User: The target is acyl carrier protein from Gammaproteobacteria.

Target sequence: MQSEMKQQVKNIITDCMAIQDLRVDDDMYLVDQLYLDSLDLIEIVLNLNEKFDIEIDGDEVAGFKTVSDIFQEVERLIAANCSVITEE

Starting minibinder sequence: QRIRRRYFRRRREKLDRIIRRLLRRFIKRGKISSEAAEKILESYARYLNNLSQNPPQGFLEELEEILKEDGVDEEDAEYFIRLLALALQRLEQQ

Predicted structure:
């Protein structure tokens, strides 16, 4: 479950990268090592929102520095979403 | 100068995708009407045509009014505006 989520997140990040042969590791810096600009990060978030049916906050986007930061926020929102949505 | 024109065009293309994806998701989830989404795209096109004369704050205020008039929930409208404002902030760095 968590391993599958991480791979899905890595795939979405890779799709927005200019150099798709780069390996996406948890501790890599999104800007300095993966060469993603601020607009790329917003597109990644929109893809994540659609994929996982979540709503990553704009304030959180500004704070993303590493791949791991994205994992943690996605995991947090998926967990919160399951608590609220289980009625149906 | 030519490099700056290509850089701006490329960033505009990314911004176009962002606003359209936000609107598409809002429509798909029933948060906004297609009519309001069209008004937002028209306001966006006007903003882009007059970048030197139009500050992003005026554009964002117009969008807030469109969202409010359409009955978009306050939290959803805040989310939409916050993400778009972030994207516009980077466009202003020239």
């Amino acid at each position: 479950m968590q391993s599958e989520m991480k791979q899905q997140v890595k795939n979405i990040i890779t799709d927005c990268m200019a150099i798709q042969d780069l390996r996406v590791d948890d501790d890599m810096y999104l800007v300095d090592q993966l060469y993603l600009d601020s607009l790329d990060l917003i597109e990644i978030v929109l893809n994540l929102n659609e994929k996982f049916d979540i709503e990553i906050d704009g304030d959180e986007v500004a704070g993303f520095k590493t791949v791991s930061d994205i994992f943690q926020e996605v995991e947090r929102l998926i967990a919160a979403n399951c608590s609220v949505i289980t009625e149906e | 100068q030519r490099i700056r024109r290509r850089y701006f065009r490329r960033r505009r293309e990314k911004l176009d995708r962002i606003i359209r994806r936000l609107l598409r998701r809002f429509i798909k989830r029933g948060k906004i009407s297609s009519e309001a989404a069209e008004k937002i795209l028209e306001s966006y096109a006007r903003y882009l045509n007059n970048l030197s004369q139009n500050p992003p704050q005026g554009f964002l205020e117009e969008l807030e009014e469109i969202l409010k008039e359409d009955g978009v929930d306050e939290e959803d409208a805040e989310y939409f505006i916050r993400l778009l404002a972030l994207a516009l902030q980077r466009l202003e760095q020239q």

Everything said here about structures and binding comes from computational prediction, not measurement.

The binder's I18, on helix 1, rests against the target's L39, I42, E43 and L46. Is the I18T variant a weaker or stronger partner for the target?

Advisor: Weaker, the predictions suggest, and no reliable bound arrangement emerges. Threonine is smaller and more polar than isoleucine, so it probably covers this largely hydrophobic patch poorly. The starting design remains the parent, the design on which new mutations are made.

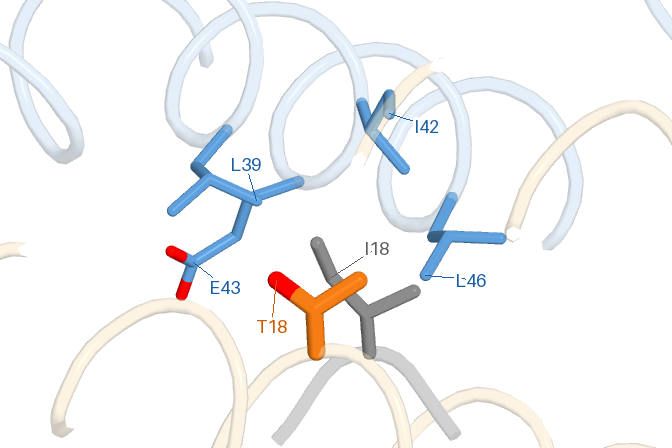
I18T, with the old side chain in gray, the new one in orange, and target residues L39, I42, E43 and L46 in blue. In every panel, a dashed line is a polar contact in that particular model; the discussion ignores those that don't recur across predictions.

User: Binder R25, further along helix 1, forms salt bridges with the target's D53 and E55, touches N49, and hydrogen bonds to the backbone of N49 and I54. Does R25Y reduce predicted affinity?

Advisor: No, it leaves it about as is. Tyrosine still touches N49 and hydrogen bonds to E55 and the I54 backbone, which may offset the lost salt bridges. The parent keeps R25.

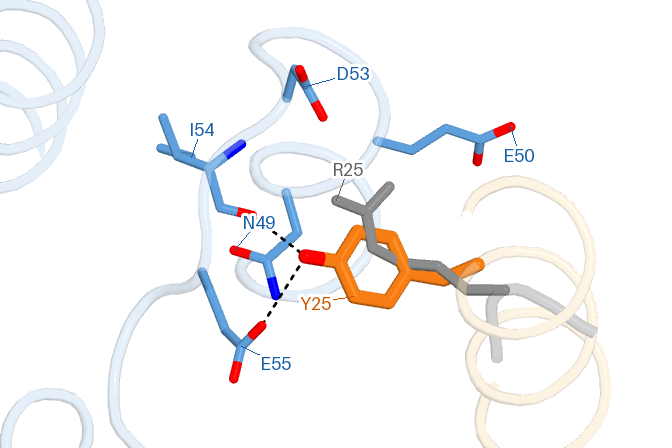
R25Y beside target residues N49, D53, I54 and E55.

User: Binder A87, on helix 4, only grazes the target's L39 and I42. How would you characterise the impact of A87G on the bound state?

Advisor: The modelled bound state is essentially unaltered. Glycine lightly brushes the same residues and S38, so the alanine methyl seems to contribute little. A87 stays.

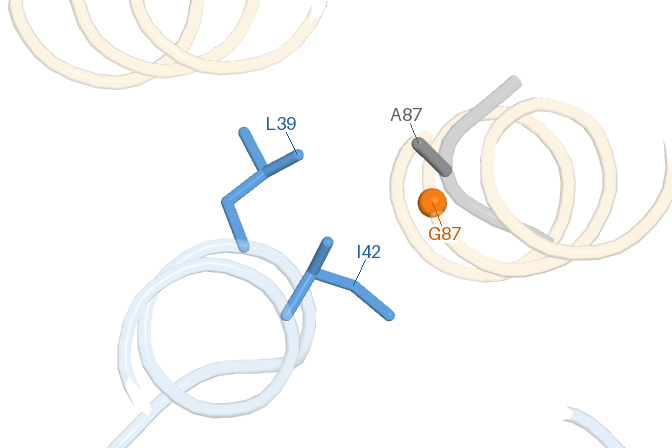
A87G near target residues L39 and I42.

User: Binder Y79, on helix 4, lies against the target's E55 and I56 and hydrogen bonds to N49 and the I56 backbone. With Y79M and A87Y together, is the binder a weaker or stronger partner?

Advisor: Far weaker in the predictions, with no dependable placement on the target. Methionine lacks the hydrogen-bonding hydroxyl, and a tyrosine at 87 may crowd L39 and I42. Either could be responsible, and both are dropped.

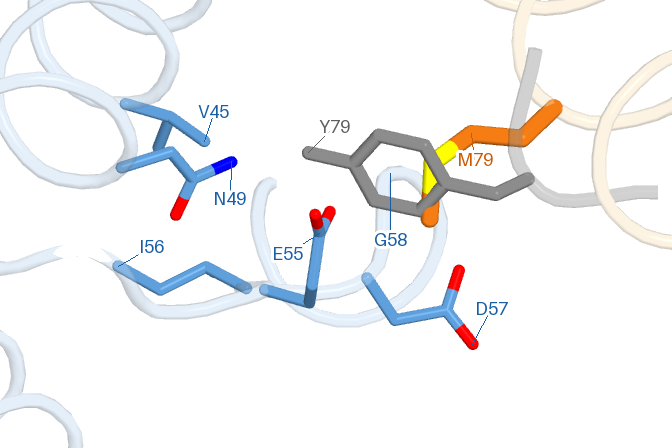
Y79M with target residues N49, E55, I56 and G58.

User: Binder L15, on helix 1, skims the target's L39, while L83, on helix 4, sits against its G58. Does combining L15I and L83E reduce affinity?

Advisor: Yes, predicted affinity falls sharply, and the binding mode becomes uncertain. Glutamate would bring negative charge near the target's D57 and D59, a plausible cause, though L15I may contribute. The parent is unchanged.

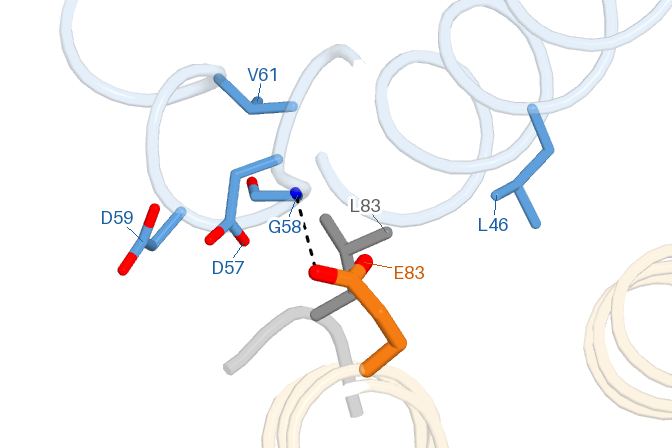
L83E among target residues D57, G58, D59 and V61.

User: Binder R90, on helix 4, touches and hydrogen bonds to the target's S38. What do R90I and L83R, again replacing the leucine against G58, do to the bound state?

Advisor: It is predicted to be greatly destabilised, with no well-defined complex. Position 83 may suit a nonpolar side chain better than either charge, but isoleucine at 90 also gives up the hydrogen bond, so the cause is unresolved. Neither is kept.

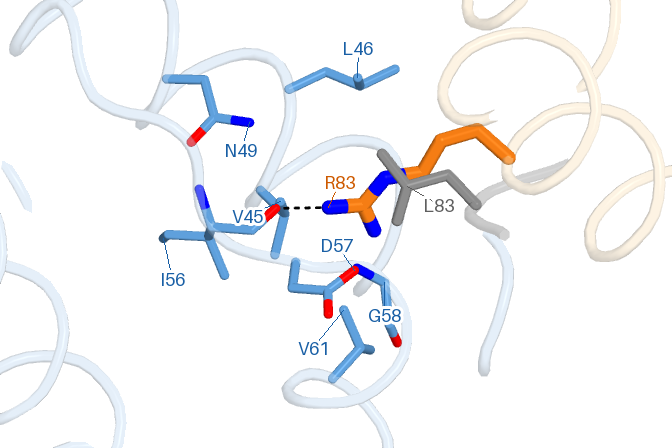
L83R with target residues L46, D57, G58 and V61.

User: Returning to the alanine that grazes the target's L39 and I42, does A87F alone make a weaker or stronger partner?

Advisor: Much weaker, it appears from the modelling, which finds no convincing fit. Since glycine is tolerated, the likely explanation is that an aromatic ring has too little room here. That could also account for the variant containing A87Y. Alanine stays.

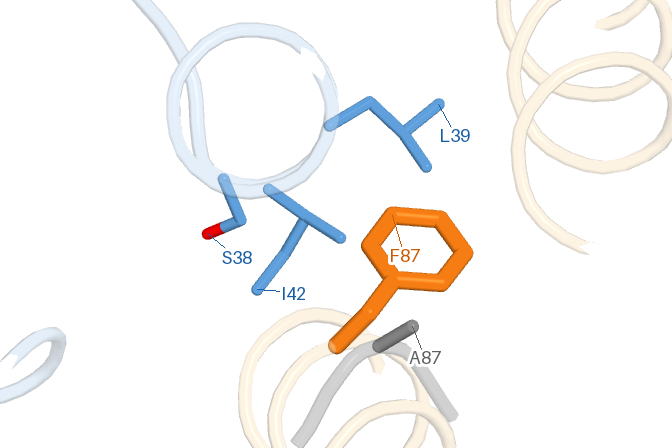
A87F facing target residues S38, L39 and I42.

User: Binder L86, on helix 4, contacts the target's I42 and V61. Does L86A reduce affinity when paired with R25V, which replaces the arginine bridging to D53 and E55?

Advisor: Yes, computed affinity drops, and the binder's placement is unreliable. Valine cannot make the polar contacts available to arginine or tyrosine, and alanine offers less hydrophobic surface than leucine. Both losses could matter, and the parent stands.

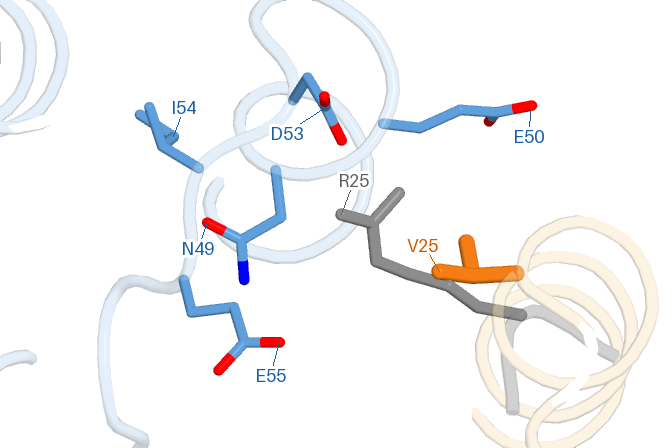
R25V near target residues N49, D53, I54 and E55.

User: Take that same arginine and the alanine beside the target's L39 and I42. How do R25K and A87L affect the bound state?

Advisor: The predictions show it strongly destabilised, without a trustworthy arrangement. Lysine preserves the charge, though with fewer hydrogen-bonding options. Crowding by leucine would fit the A87F result, but this pair does not isolate it. Both are discarded.

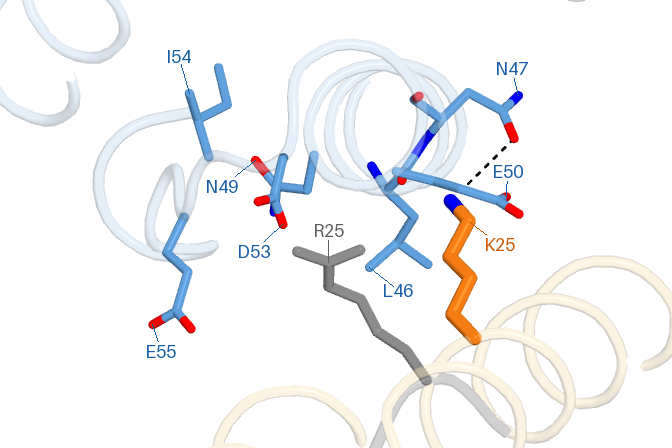
R25K with target residues N49, D53, I54 and E55.

User: Binder Y79 engages the target's N49, E55 and I56, and R90 engages S38. Is the variant with Y79S and R90E a weaker or stronger partner?

Advisor: Stronger, by prediction, and it becomes the parent. S79 hydrogen bonds to the target's G58 backbone. E90 lies against D37, S38 and L39 and hydrogen bonds to both the side chain and backbone of S38, perhaps outweighing repulsion from D37.

Helix 1 adjusts too. Binder K14 switches a salt bridge from D37 to E43, R17 and I18 lose touch with E43, L15 settles against L39, and R29 against E55. The binder may be seating differently, but neither mutation can take sole credit.

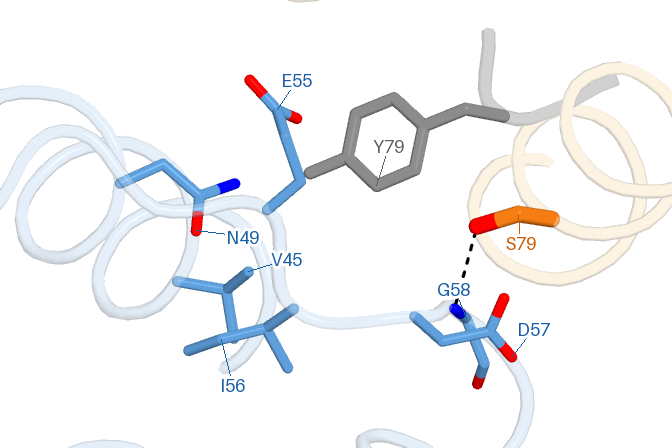
Y79S with target residues N49, E55, I56 and G58.

User: On helix 1, binder R11 pairs with the target's D37 and touches L39, while L22 contacts L46. Do R11D and L22F together reduce affinity?

Advisor: Yes, the predicted loss is large, and no clear binding mode remains. Aspartate would face the like charges of D37 and D40, and phenylalanine may be too bulky beside L46. Their effects cannot be separated, and neither carries forward.

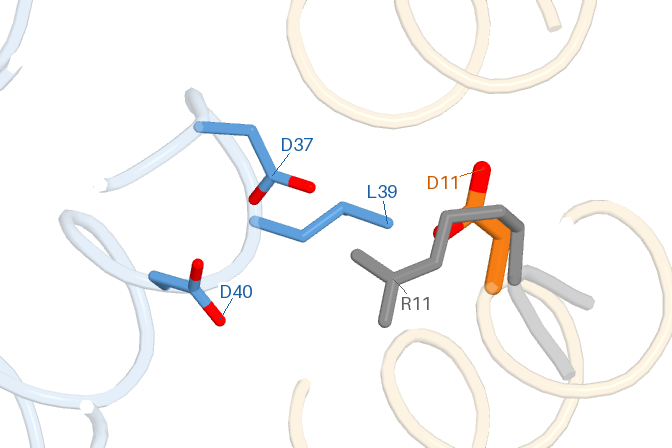
R11D near target residues D37, L39 and D40.

User: Binder L83 now contacts both G58 and V61 on the target, and A87 still skims L39 and I42. What is the impact of L83V with A87S on the bound state?

Advisor: It is destabilised in the predictions. Valine loses G58 and V61 and only brushes I42, while serine keeps alanine's faint contacts. Several of the helix 1 adjustments also reverse. Valine's shorter reach is the likelier cause, though serine's polarity may count. The parent stays.

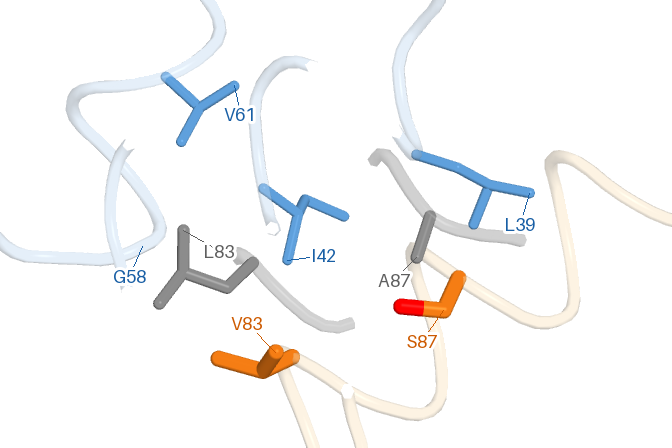
L83V and A87S with target residues L39, I42, G58 and V61.

User: Binder K14 touches the target's L39 and E43 and forms salt bridges with D40 and E43. Does K14R make a weaker or stronger partner?

Advisor: A stronger one, the modelling indicates. Arginine bridges to D37 and D40 while still touching L39, and its broad guanidinium group probably suits these neighbouring aspartates. Binder I18 regains E43 and K31 pairs with E55, although R11, L15 and I18 ease away from L39. K14R joins the parent.

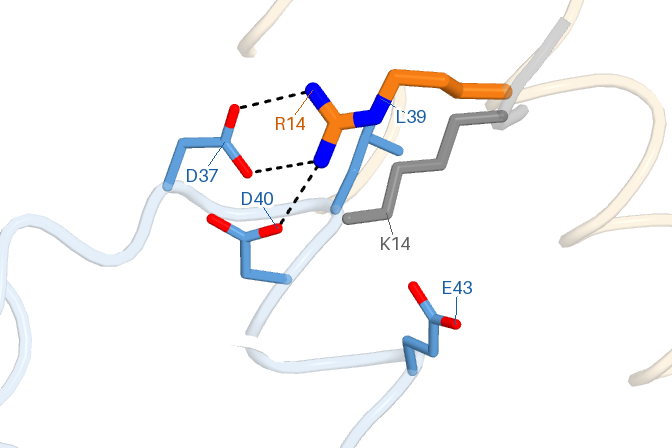
K14R among target residues D37, L39, D40 and E43.

User: Neither binder A36, on helix 2, nor E78, on helix 4, has a lasting contact with the target. Does A36T with E78R reduce affinity?

Advisor: No, it raises predicted affinity, and both enter the parent. R78 forms a salt bridge with the target's D59, and binder I18 regains L39. T36 stays off the interface. Reversing the charge beside an acidic stretch is the natural explanation, although E78R is not tested alone.

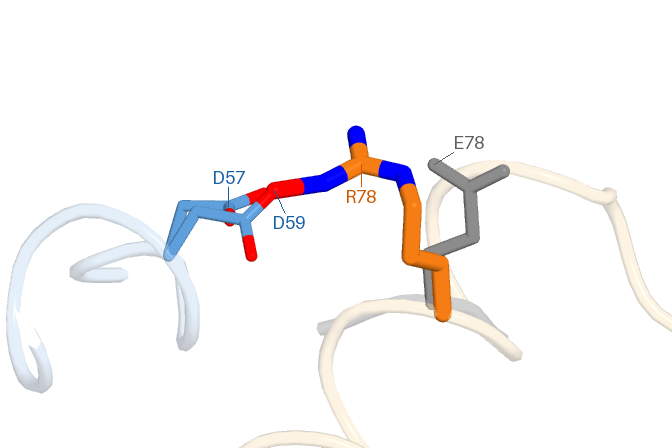
E78R near target residues D57 and D59.

User: Binder I18 now contacts the target's L39, I42 and E43. R82, on helix 4, leans on G58 and pairs with D59. How do I18V and R82G affect the bound state?

Advisor: The computed bound state is destabilised. Valine keeps isoleucine's partners, but glycine makes no lasting contact. That points toward R82G, which may also loosen the helix, though a cost from the smaller valine is possible. Neither is retained.

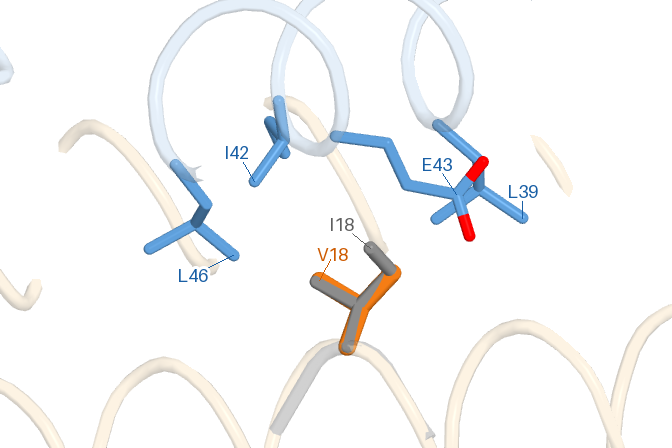
I18V against target residues L39, I42, E43 and L46.

User: Binder Q89, on helix 4, hydrogen bonds to the target's S38. Combining Q89K with R82G, at the arginine beside G58 and D59, is the variant a weaker or stronger partner?

Advisor: Weaker, according to the predictions. Neither new residue holds a steady contact with the target. Removing R82 is common to this variant and the previous one, which adds to the suspicion that it matters. The parent is unchanged.

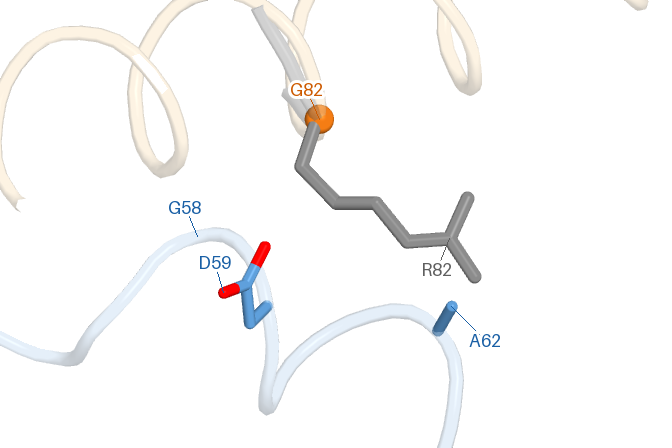
R82G with target residues G58, D59 and A62.

User: Does Q89K by itself, replacing the glutamine bonded to the target's S38, reduce affinity?

Advisor: No, predicted affinity stays about level. Lysine only grazes S38, so that hydrogen bond looks dispensable, and R82G probably explains the preceding loss. The parent keeps Q89.

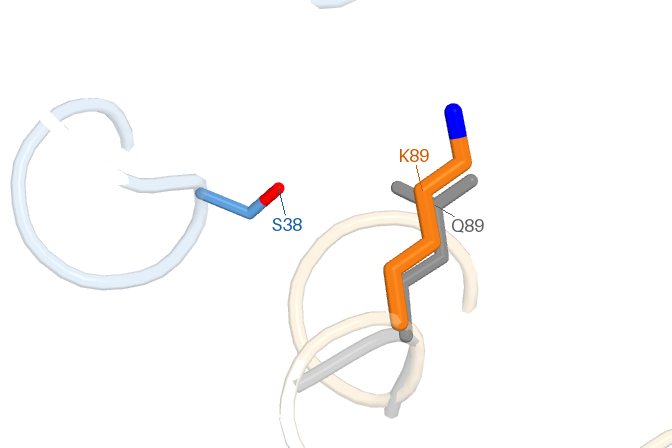
Q89K beside target residue S38.

User: Binder R2, in a loop at the N-terminus, has no persistent target contact. What happens to the bound state when R2L accompanies Q89K at the S38 contact?

Advisor: It is predicted to be largely unaltered. L2 stays clear of the target and K89 again just brushes S38, consistent with neither position contributing much. Neither mutation is adopted.

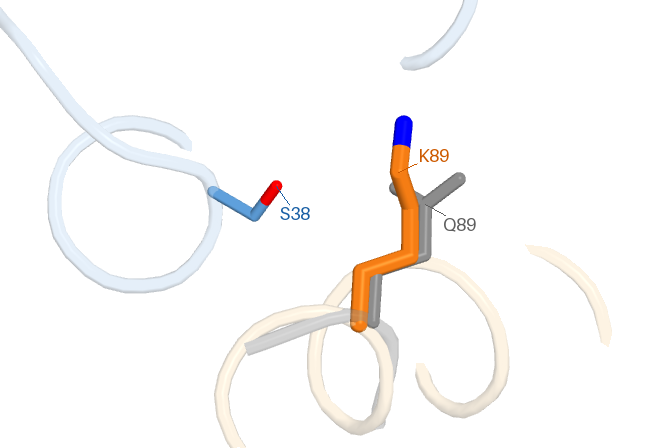
Q89K and target residue S38 in the variant that also carries R2L.

User: Which design is best overall?

Advisor: The one carrying K14R, A36T, E78R, Y79S and R90E. It is predicted to bind far better than the starting design, with a confidently modelled interface.

Final sequence: QRIRRRYFRRRRERLDRIIRRLLRRFIKRGKISSETAEKILESYARYLNNLSQNPPQGFLEELEEILKEDGVDEEDARSFIRLLALALQELEQQ

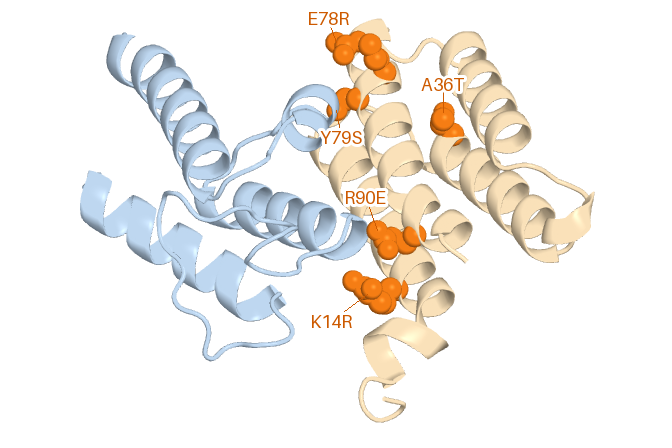
The whole final complex, with the target in pale blue, the binder in pale orange, and side chains that differ from the start as orange spheres.

User: What does this target want from a binder?

Advisor: The predictions favor a hydrophobic centre ringed by positive charge, presented by helices 1 and 4. Binder I18, L22, L83 and L86 cover the target's L39, I42, L46, G58 and V61. Isoleucine and leucine suit these positions, though only position 18 is tested alone. Position 87 should stay small, as alanine or glycine.

Around that centre, binder R14 meets the target's D37 and D40, where arginine is preferred to lysine. R21 meets E50, while R25, R29 and K31 serve the D53 and E55 loop, with tyrosine tolerated at 25. R78 and R82 meet D59. Hydrogen bonds from S79 to the target's G58 backbone and from E90 to S38 are favored as a pair, so an acidic residue can fit where it finds suitable partners.

The predictions argue against bulk at 87, threonine at 18 and glycine at 82. Less certainly, because the evidence comes from paired mutations, they also discourage a charged or shortened side chain at 83, alanine at 86, phenylalanine at 22 and negative charge at 11.